# Mutating a nanobody against a PadR family regulator

The target is a bacterial DNA-binding transcriptional regulator of the PadR family: MENNDAVQSILSELRRGVIVIAVLSQLKEEQYGYSLLKRLADQGFEMDQGTLYPLLRRLESQGLLQSIWRIEDDAHPRRYYVISSAGTDALVRLMNEWNQIVGTVQKML

The starting nanobody, numbered sequentially along its chain: QVQLVESGGGLVQAGDSLRLSCAASGRTYEIYIMAWFRQAPGKEREFVAAIISIIDVTYYADSVRGRFTISKDNAKNTVNLRMNSLKSEDTAIYYCAADVAGYGDDVDGLEAYDYWGQGTQVTVSS

The predicted pose of the binder on its target:
């Protein structure tokens, strides 16, 4: 129904607000993009490649994560991502702010 | 921010050699990888070779391994593709590509590269 489509749009806006927390939290160990997509989906946070990959490159340009090309067992080079020290600091601040927002909104309900 | 220009294409006979060059200009210090792809008429663009400067590694598609050699001239910001023992199956437009801020996991995937040249034609007659 038309109301269901509007609600889905609003839900997307909500997810956009926390996507950086979700992604950085999963990069404490090196992950390539497909493994990161799977880890997020397995925890209930689905997104497509068109959302995840541009975000990874933007976070890298901001210094919050790094990408590294590594050689796999079959000599196939693959790009891995991992959180940087600045990213770790940012994640702590983001989690604190998120917790405050959740607490505030729940009191308003 | 990065421009790529290919050169060196042409018409050759099967068994011949040919050297392609790709000149990079602009913010070339940001380039992680340079690669060659090719596209034959009616087919998808396919990976040929890449050079990953930061780890000093080259990687080749199976169809060209042993015949083609990719190399980089850091002083000129140029990547070369020496193509030996050319076959009619090598006929294609050859594209230079660069990874500055591309995405995708695999060095042989199109998504790894965010800058592309216009291409240079290689035609191998039998």

All structures and outcomes here were computed rather than measured, with each effect inferred by comparing predicted interfaces.

1. The first mutation, Y32A, shortened a tyrosine in the binder's CDR1 that only grazed the target's Glu60. Predicted affinity rose, and this became the working design. Ala32 lay lightly against target Trp69. The large ring had apparently contributed little, although the contacts did not explain the gain.

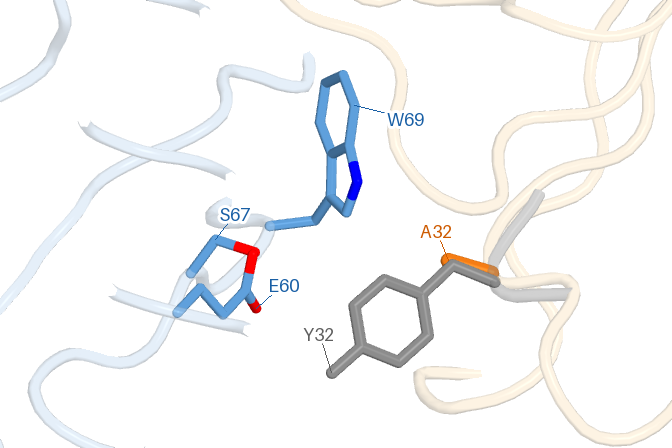
Y32A beside target Glu60, Ser67 and Trp69, with the old side chain gray, the new one orange and target residues blue. These views use one predicted model apiece and draw its polar contacts as dashes; only those that persist from model to model count as bonds in the text.

2. Y103S and V107P were made together in CDR3. Tyr103 had rested on target Tyr53, while Val107 had packed against target Trp69 and Pro77 and formed a backbone hydrogen bond with the latter. The modelled interaction got weaker, so neither was kept. Ser103 only brushed Tyr53 and target Arg57. Pro107 still touched Pro77 but, lacking an amide hydrogen, lost the bond. These losses may have mattered in this setting.

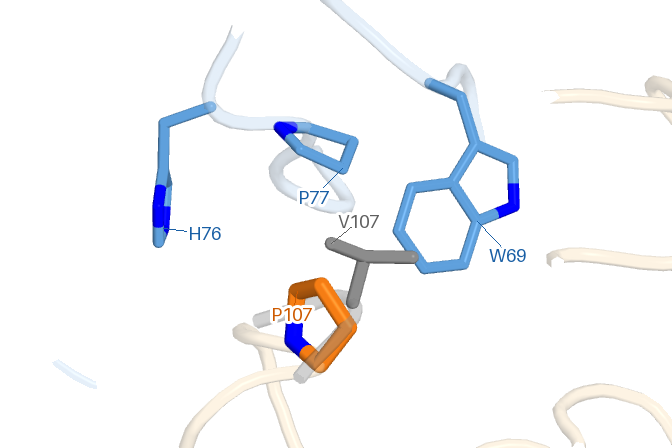
V107P with target Trp69, His76 and Pro77.

3. Y103G and D106G removed two CDR3 side chains: the ring on target Tyr53, and an aspartate that hydrogen-bonded to target His76 and formed a salt bridge with target Arg78. The variant was a poorer predicted binder and was dropped. Both glycines made only faint contact, and backbone bonds to target Pro77 and Arg79 disappeared. Two extra glycines probably loosened the loop as well as stripping its contacts.

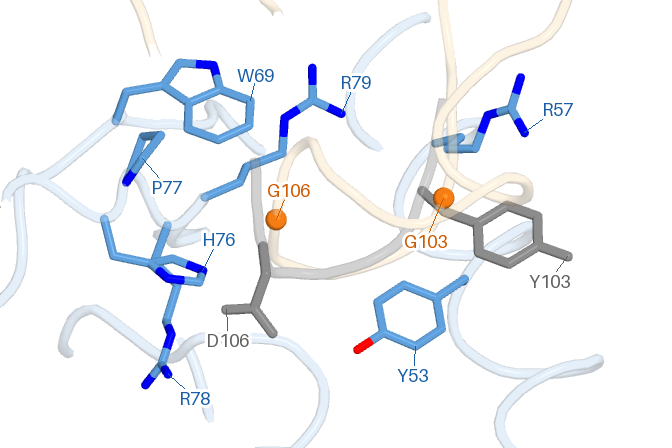
Y103G and D106G with target Tyr53, His76, Pro77 and Arg78.

4. In CDR2, I52S and Y59L replaced an isoleucine lying on target Trp69 and Pro77 and a tyrosine that covered target Ala75, His76 and Pro77 and hydrogen-bonded to His76. The pair was predicted to be severely damaging and was discarded. The nanobody could no longer be placed reliably. Lost nonpolar cover over Trp69 and Pro77 was a plausible cause, but neither mutation was tested alone.

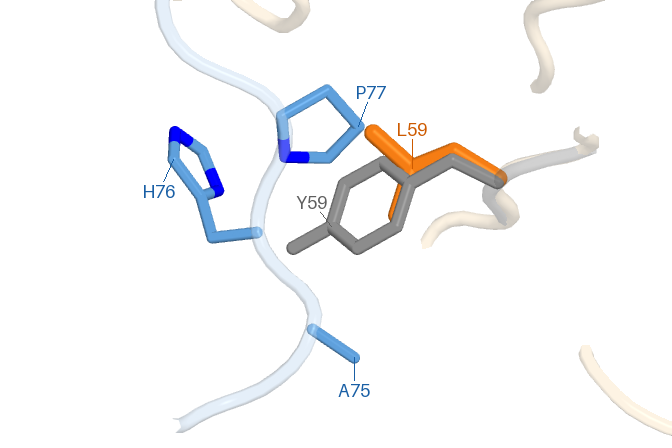
Y59L laid onto the earlier design's pose, with target Ala75, His76 and Pro77.

5. A32Q changed the alanine that skimmed target Trp69, and Y103S again replaced the ring on target Tyr53. The modelled interaction got stronger, and both mutations entered the working design. Gln32 hydrogen-bonded to target Arg79, Ser103 stayed against Tyr53, and the binder's Asp108 took over the bond to target His76 from Asp106. Glutamine's long polar side chain may have helped, and position 103 evidently did not require a ring.

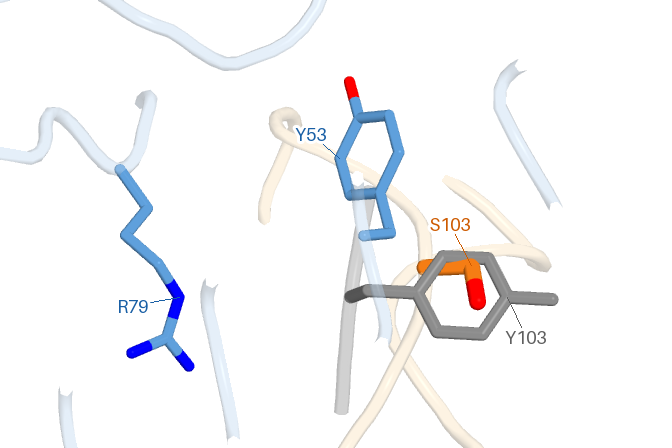
Y103S with target Tyr53 and Arg79.

6. I54R put a positive charge in place of a CDR2 isoleucine that packed on target Trp69. Predicted affinity fell, and the isoleucine stayed. Arg54 found no stable partner, and the binder's Asp99 and Val100 lost their bonds to target Arg57. A compact hydrophobic group probably suited the tryptophan better, especially on a surface already rich in arginines.

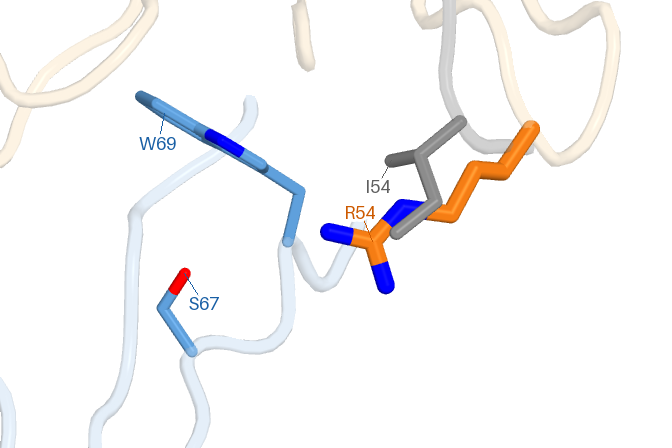
I54R with target Ser67 and Trp69.

7. G102D added an acid to CDR3, where the glycine backbone had hydrogen-bonded to target Arg57. The variant was a far poorer predicted binder and was set aside. With no dependable pose, the cause remained unclear. Nearby arginines might have been expected to welcome an acid, but aspartate may have distorted the loop or repelled the binder's own acidic residues.

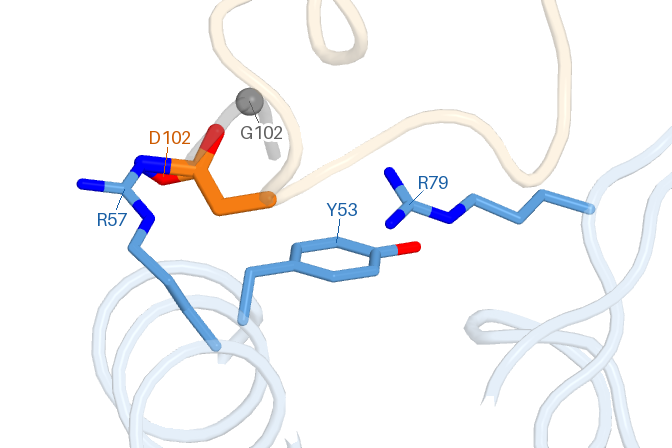
G102D with target Tyr53, Arg57 and Arg79.

8. D105H and D106N neutralized adjacent CDR3 acids. Asp105 had nestled among the target's Tyr32, Gly33, Tyr53 and Arg78, hydrogen-bonding to Tyr53 and to the backbones of Gly33, Tyr34 and Arg79. Asp106 had touched target His76 and paired with Arg78. Predicted affinity fell sharply, and the mutations were rejected. No convincing complex emerged. A small carboxylate suits backbone amide donors, so its replacement by histidine at 105 was the likelier problem, though this was not isolated.

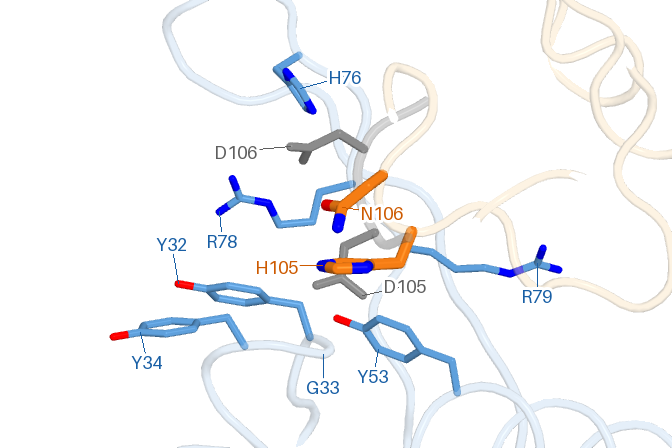
D105H and D106N with target Gly33, Tyr34, Tyr53, His76, Arg78 and Arg79.

9. D99E lengthened the CDR3 acid that bridged target Arg57 and Arg79, while S103V altered the serine against target Tyr53. The modelled interaction got weaker, leaving the working design unchanged. Glu99 kept both salt bridges and Val103 still packed on Tyr53, so the contacts offered no clear explanation.

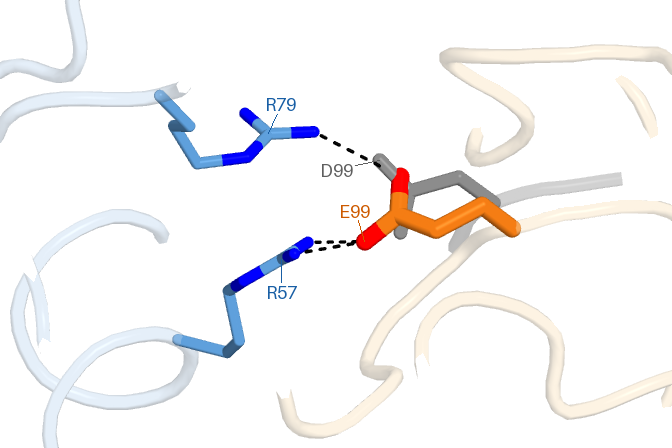
D99E with target Arg57 and Arg79.

10. V100T and D106H changed a valine whose backbone bonded to target Arg57 and the aspartate that met target His76 and Arg78. This combination was predicted to be highly damaging and was not kept. His106 packed on both of its predecessor's partners and bonded to the target's Pro77 backbone, but Thr100 made no lasting contact. The binder's Asp99 and Gly102 also lost their links to Arg57, suggesting that the loop's hold on that arginine had slipped.

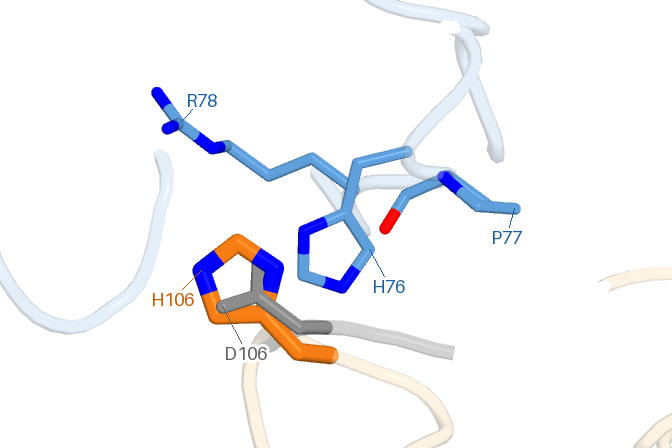
D106H with target His76, Pro77 and Arg78.

11. Y59M replaced the ring on target Pro77, and D106Y replaced the acid paired with target Arg78. Predicted affinity fell steeply, so both were dropped. Tyr106 packed on target His76 and Arg78 and hydrogen-bonded to the arginine. However, Met59 touched only His76, and the binder's Val107 lost both its packing and its bond to Pro77. Weakened contact with that proline may have outweighed what the new tyrosine offered.

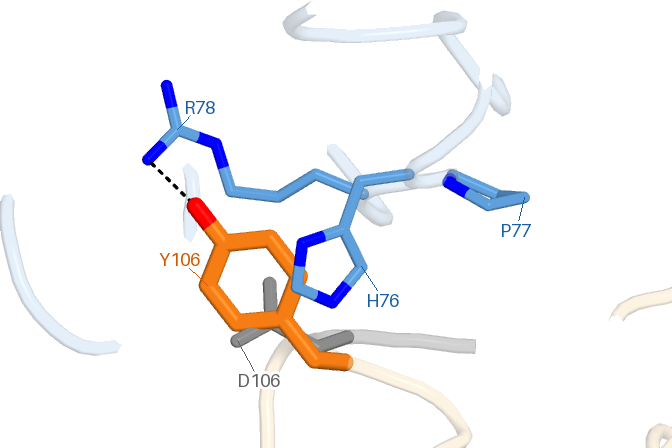
D106Y with target His76, Pro77 and Arg78.

12. I33V trimmed a CDR1 residue on target Trp69, and G109E added an acid at a CDR3 position with no consistent contact. The result was a better predicted binder and became the working design. Val33 remained on Trp69, Glu109 just reached target Tyr34, and the binder's Ile52 regained target Pro77. A slightly altered hydrophobic fit or the extra negative charge could have been responsible.

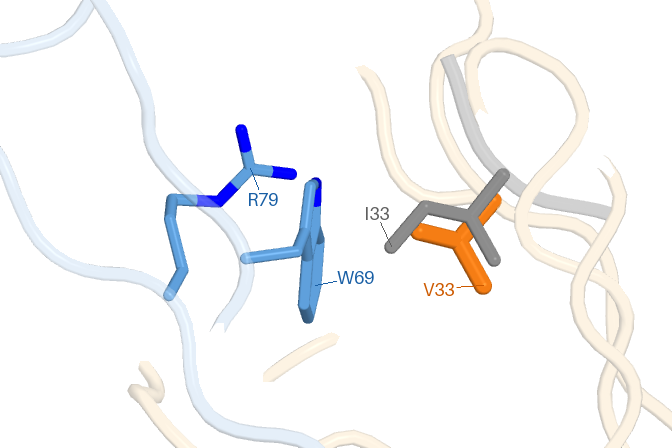
I33V with target Trp69 and Arg79.

13. This trial combined V33T, V57N, D105E and D106K. The valines had packed on target Trp69 and Ile71 respectively, Asp105 had occupied its site by target Gly33, Tyr34 and Tyr53, and Asp106 had paired with target Arg78. The modelled interaction got much weaker, and none was retained. Thr33 hydrogen-bonded to Trp69 and Asn57 stayed on Ile71. Glu105 gained a salt bridge to Arg78 but lost the Gly33 bond, and the binder's Asp99 lost its bridge to target Arg57. Lys106 sat close to Arg78, making charge repulsion one likely contributor.

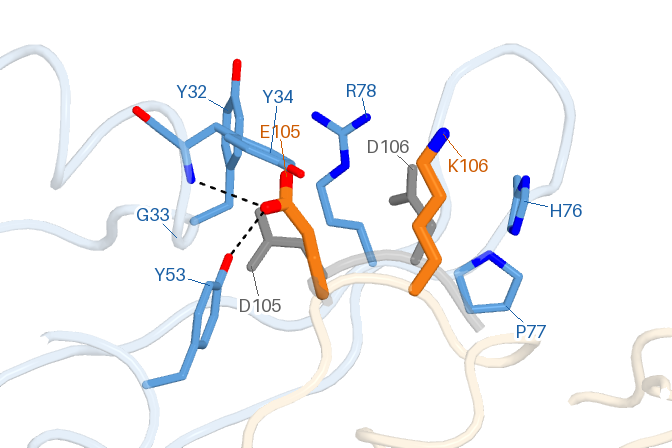
D105E and D106K with target Gly33, Tyr34, Tyr53, His76 and Arg78.

14. Y59N and A101N introduced asparagines where a tyrosine had covered target His76 and Pro77 and an alanine had leaned on target Arg57. The pair was predicted to be advantageous and was carried forward. Asn59 hydrogen-bonded to His76 while staying on Pro77, the binder's framework residue Phe47 reached His76, and Asn101 only grazed Arg57. Unlike methionine, asparagine kept the proline contact, which may explain why the ring could be spared.

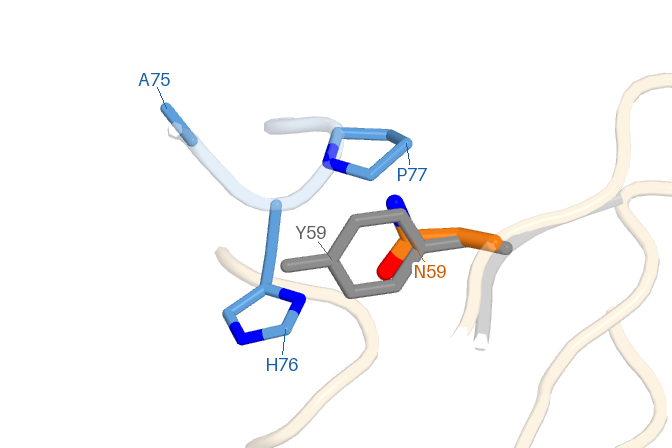
Y59N with target Ala75, His76 and Pro77.

15. N59Y, G102T, D106Y and V107P came next. Asn59 had contacted target His76 and Pro77, Gly102 had bonded to target Arg57, Asp106 had paired with target Arg78, and Val107 had packed on target Trp69 and Pro77, bonding to the proline's backbone. Predicted affinity rose, and all four joined the working design. Tyr59 covered target Ala75 through Pro77, Tyr106 lay along His76 through Arg78 and hydrogen-bonded to the arginine, and Pro107 touched both Trp69 and Pro77. Thr102 kept the backbone bond, while the binder's Gln32 switched its hydrogen bonding to target Glu60. D106Y and V107P had each appeared in weaker variants, so their value probably depended on their neighbours, perhaps through joint packing around Pro77.

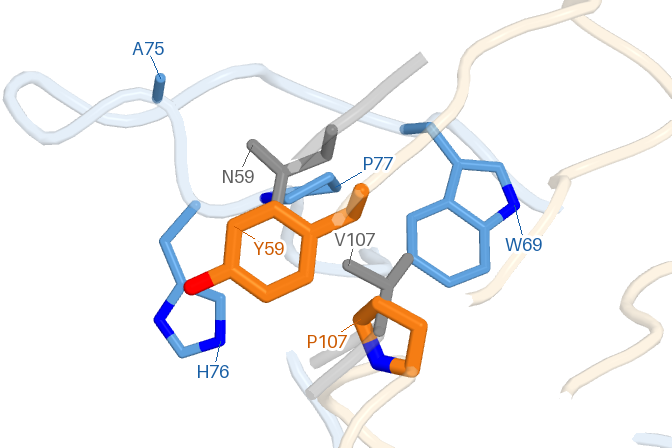
N59Y and V107P with target Trp69, Ala75, His76 and Pro77.

16. N101Q lengthened a CDR3 residue in light contact with target Pro54 and Arg57. It was predicted to be tolerated, with essentially no change, and Asn101 stayed. Gln101 made the same faint contacts, suggesting that the extra length had little to engage.

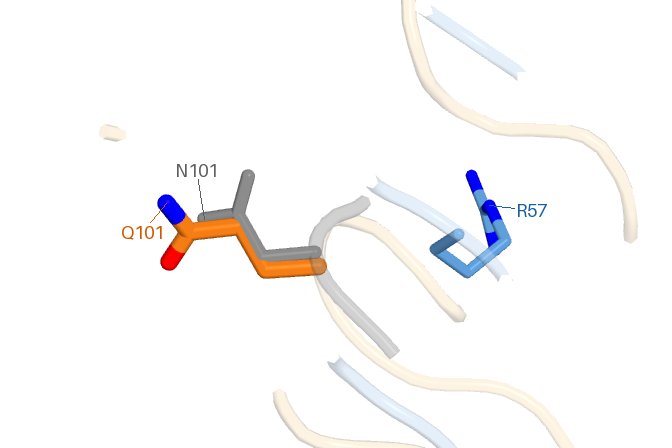
N101Q with target Arg57.

The best design came from trial 15. It was a far better predicted binder than the start and had a confidently modelled interface. It carried Y32Q, I33V, A101N, G102T, Y103S, D106Y, V107P and G109E, with Tyr59 restored.

Its sequence: QVQLVESGGGLVQAGDSLRLSCAASGRTYEIQVMAWFRQAPGKEREFVAAIISIIDVTYYADSVRGRFTISKDNAKNTVNLRMNSLKSEDTAIYYCAADVNTSGDYPDELEAYDYWGQGTQVTVSS

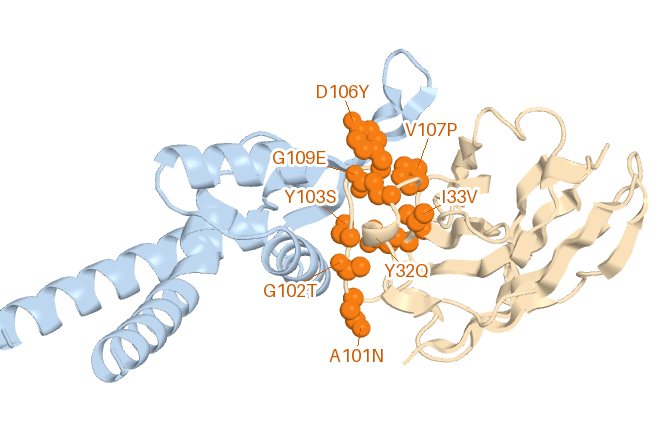
The final complex, with the target pale blue, the binder pale orange and side chains that differ from the start as orange spheres.

For this target, the predictions favor hydrophobic cover over Trp69 and Pro77, supplied by the binder's Val33, Ile52, Ile54, Ile55 and Pro107. They also favor a residue at binder position 59 that stays on Pro77, as tyrosine and asparagine did. Binder position 106 should engage target Arg78, either through aspartate or, with suitable neighbours, through tyrosine.

On the polar side, the predictions favor keeping the binder's Asp105 against the target's Gly33 and Tyr34 backbone and Tyr53, and its Asp99 between target Arg57 and Arg79. Backbone bonds to Arg57, including one from glycine or threonine at binder position 102, support that arrangement. Glutamine at 32 and a small serine at 103 add hydrogen bonds.

The clearest binder changes to avoid are arginine at 54 and aspartate at 102, each predicted to be damaging on its own. Evidence from combined mutations also argues against lysine beside target Arg78, replacing Asp105, or thinning the packing around Pro77.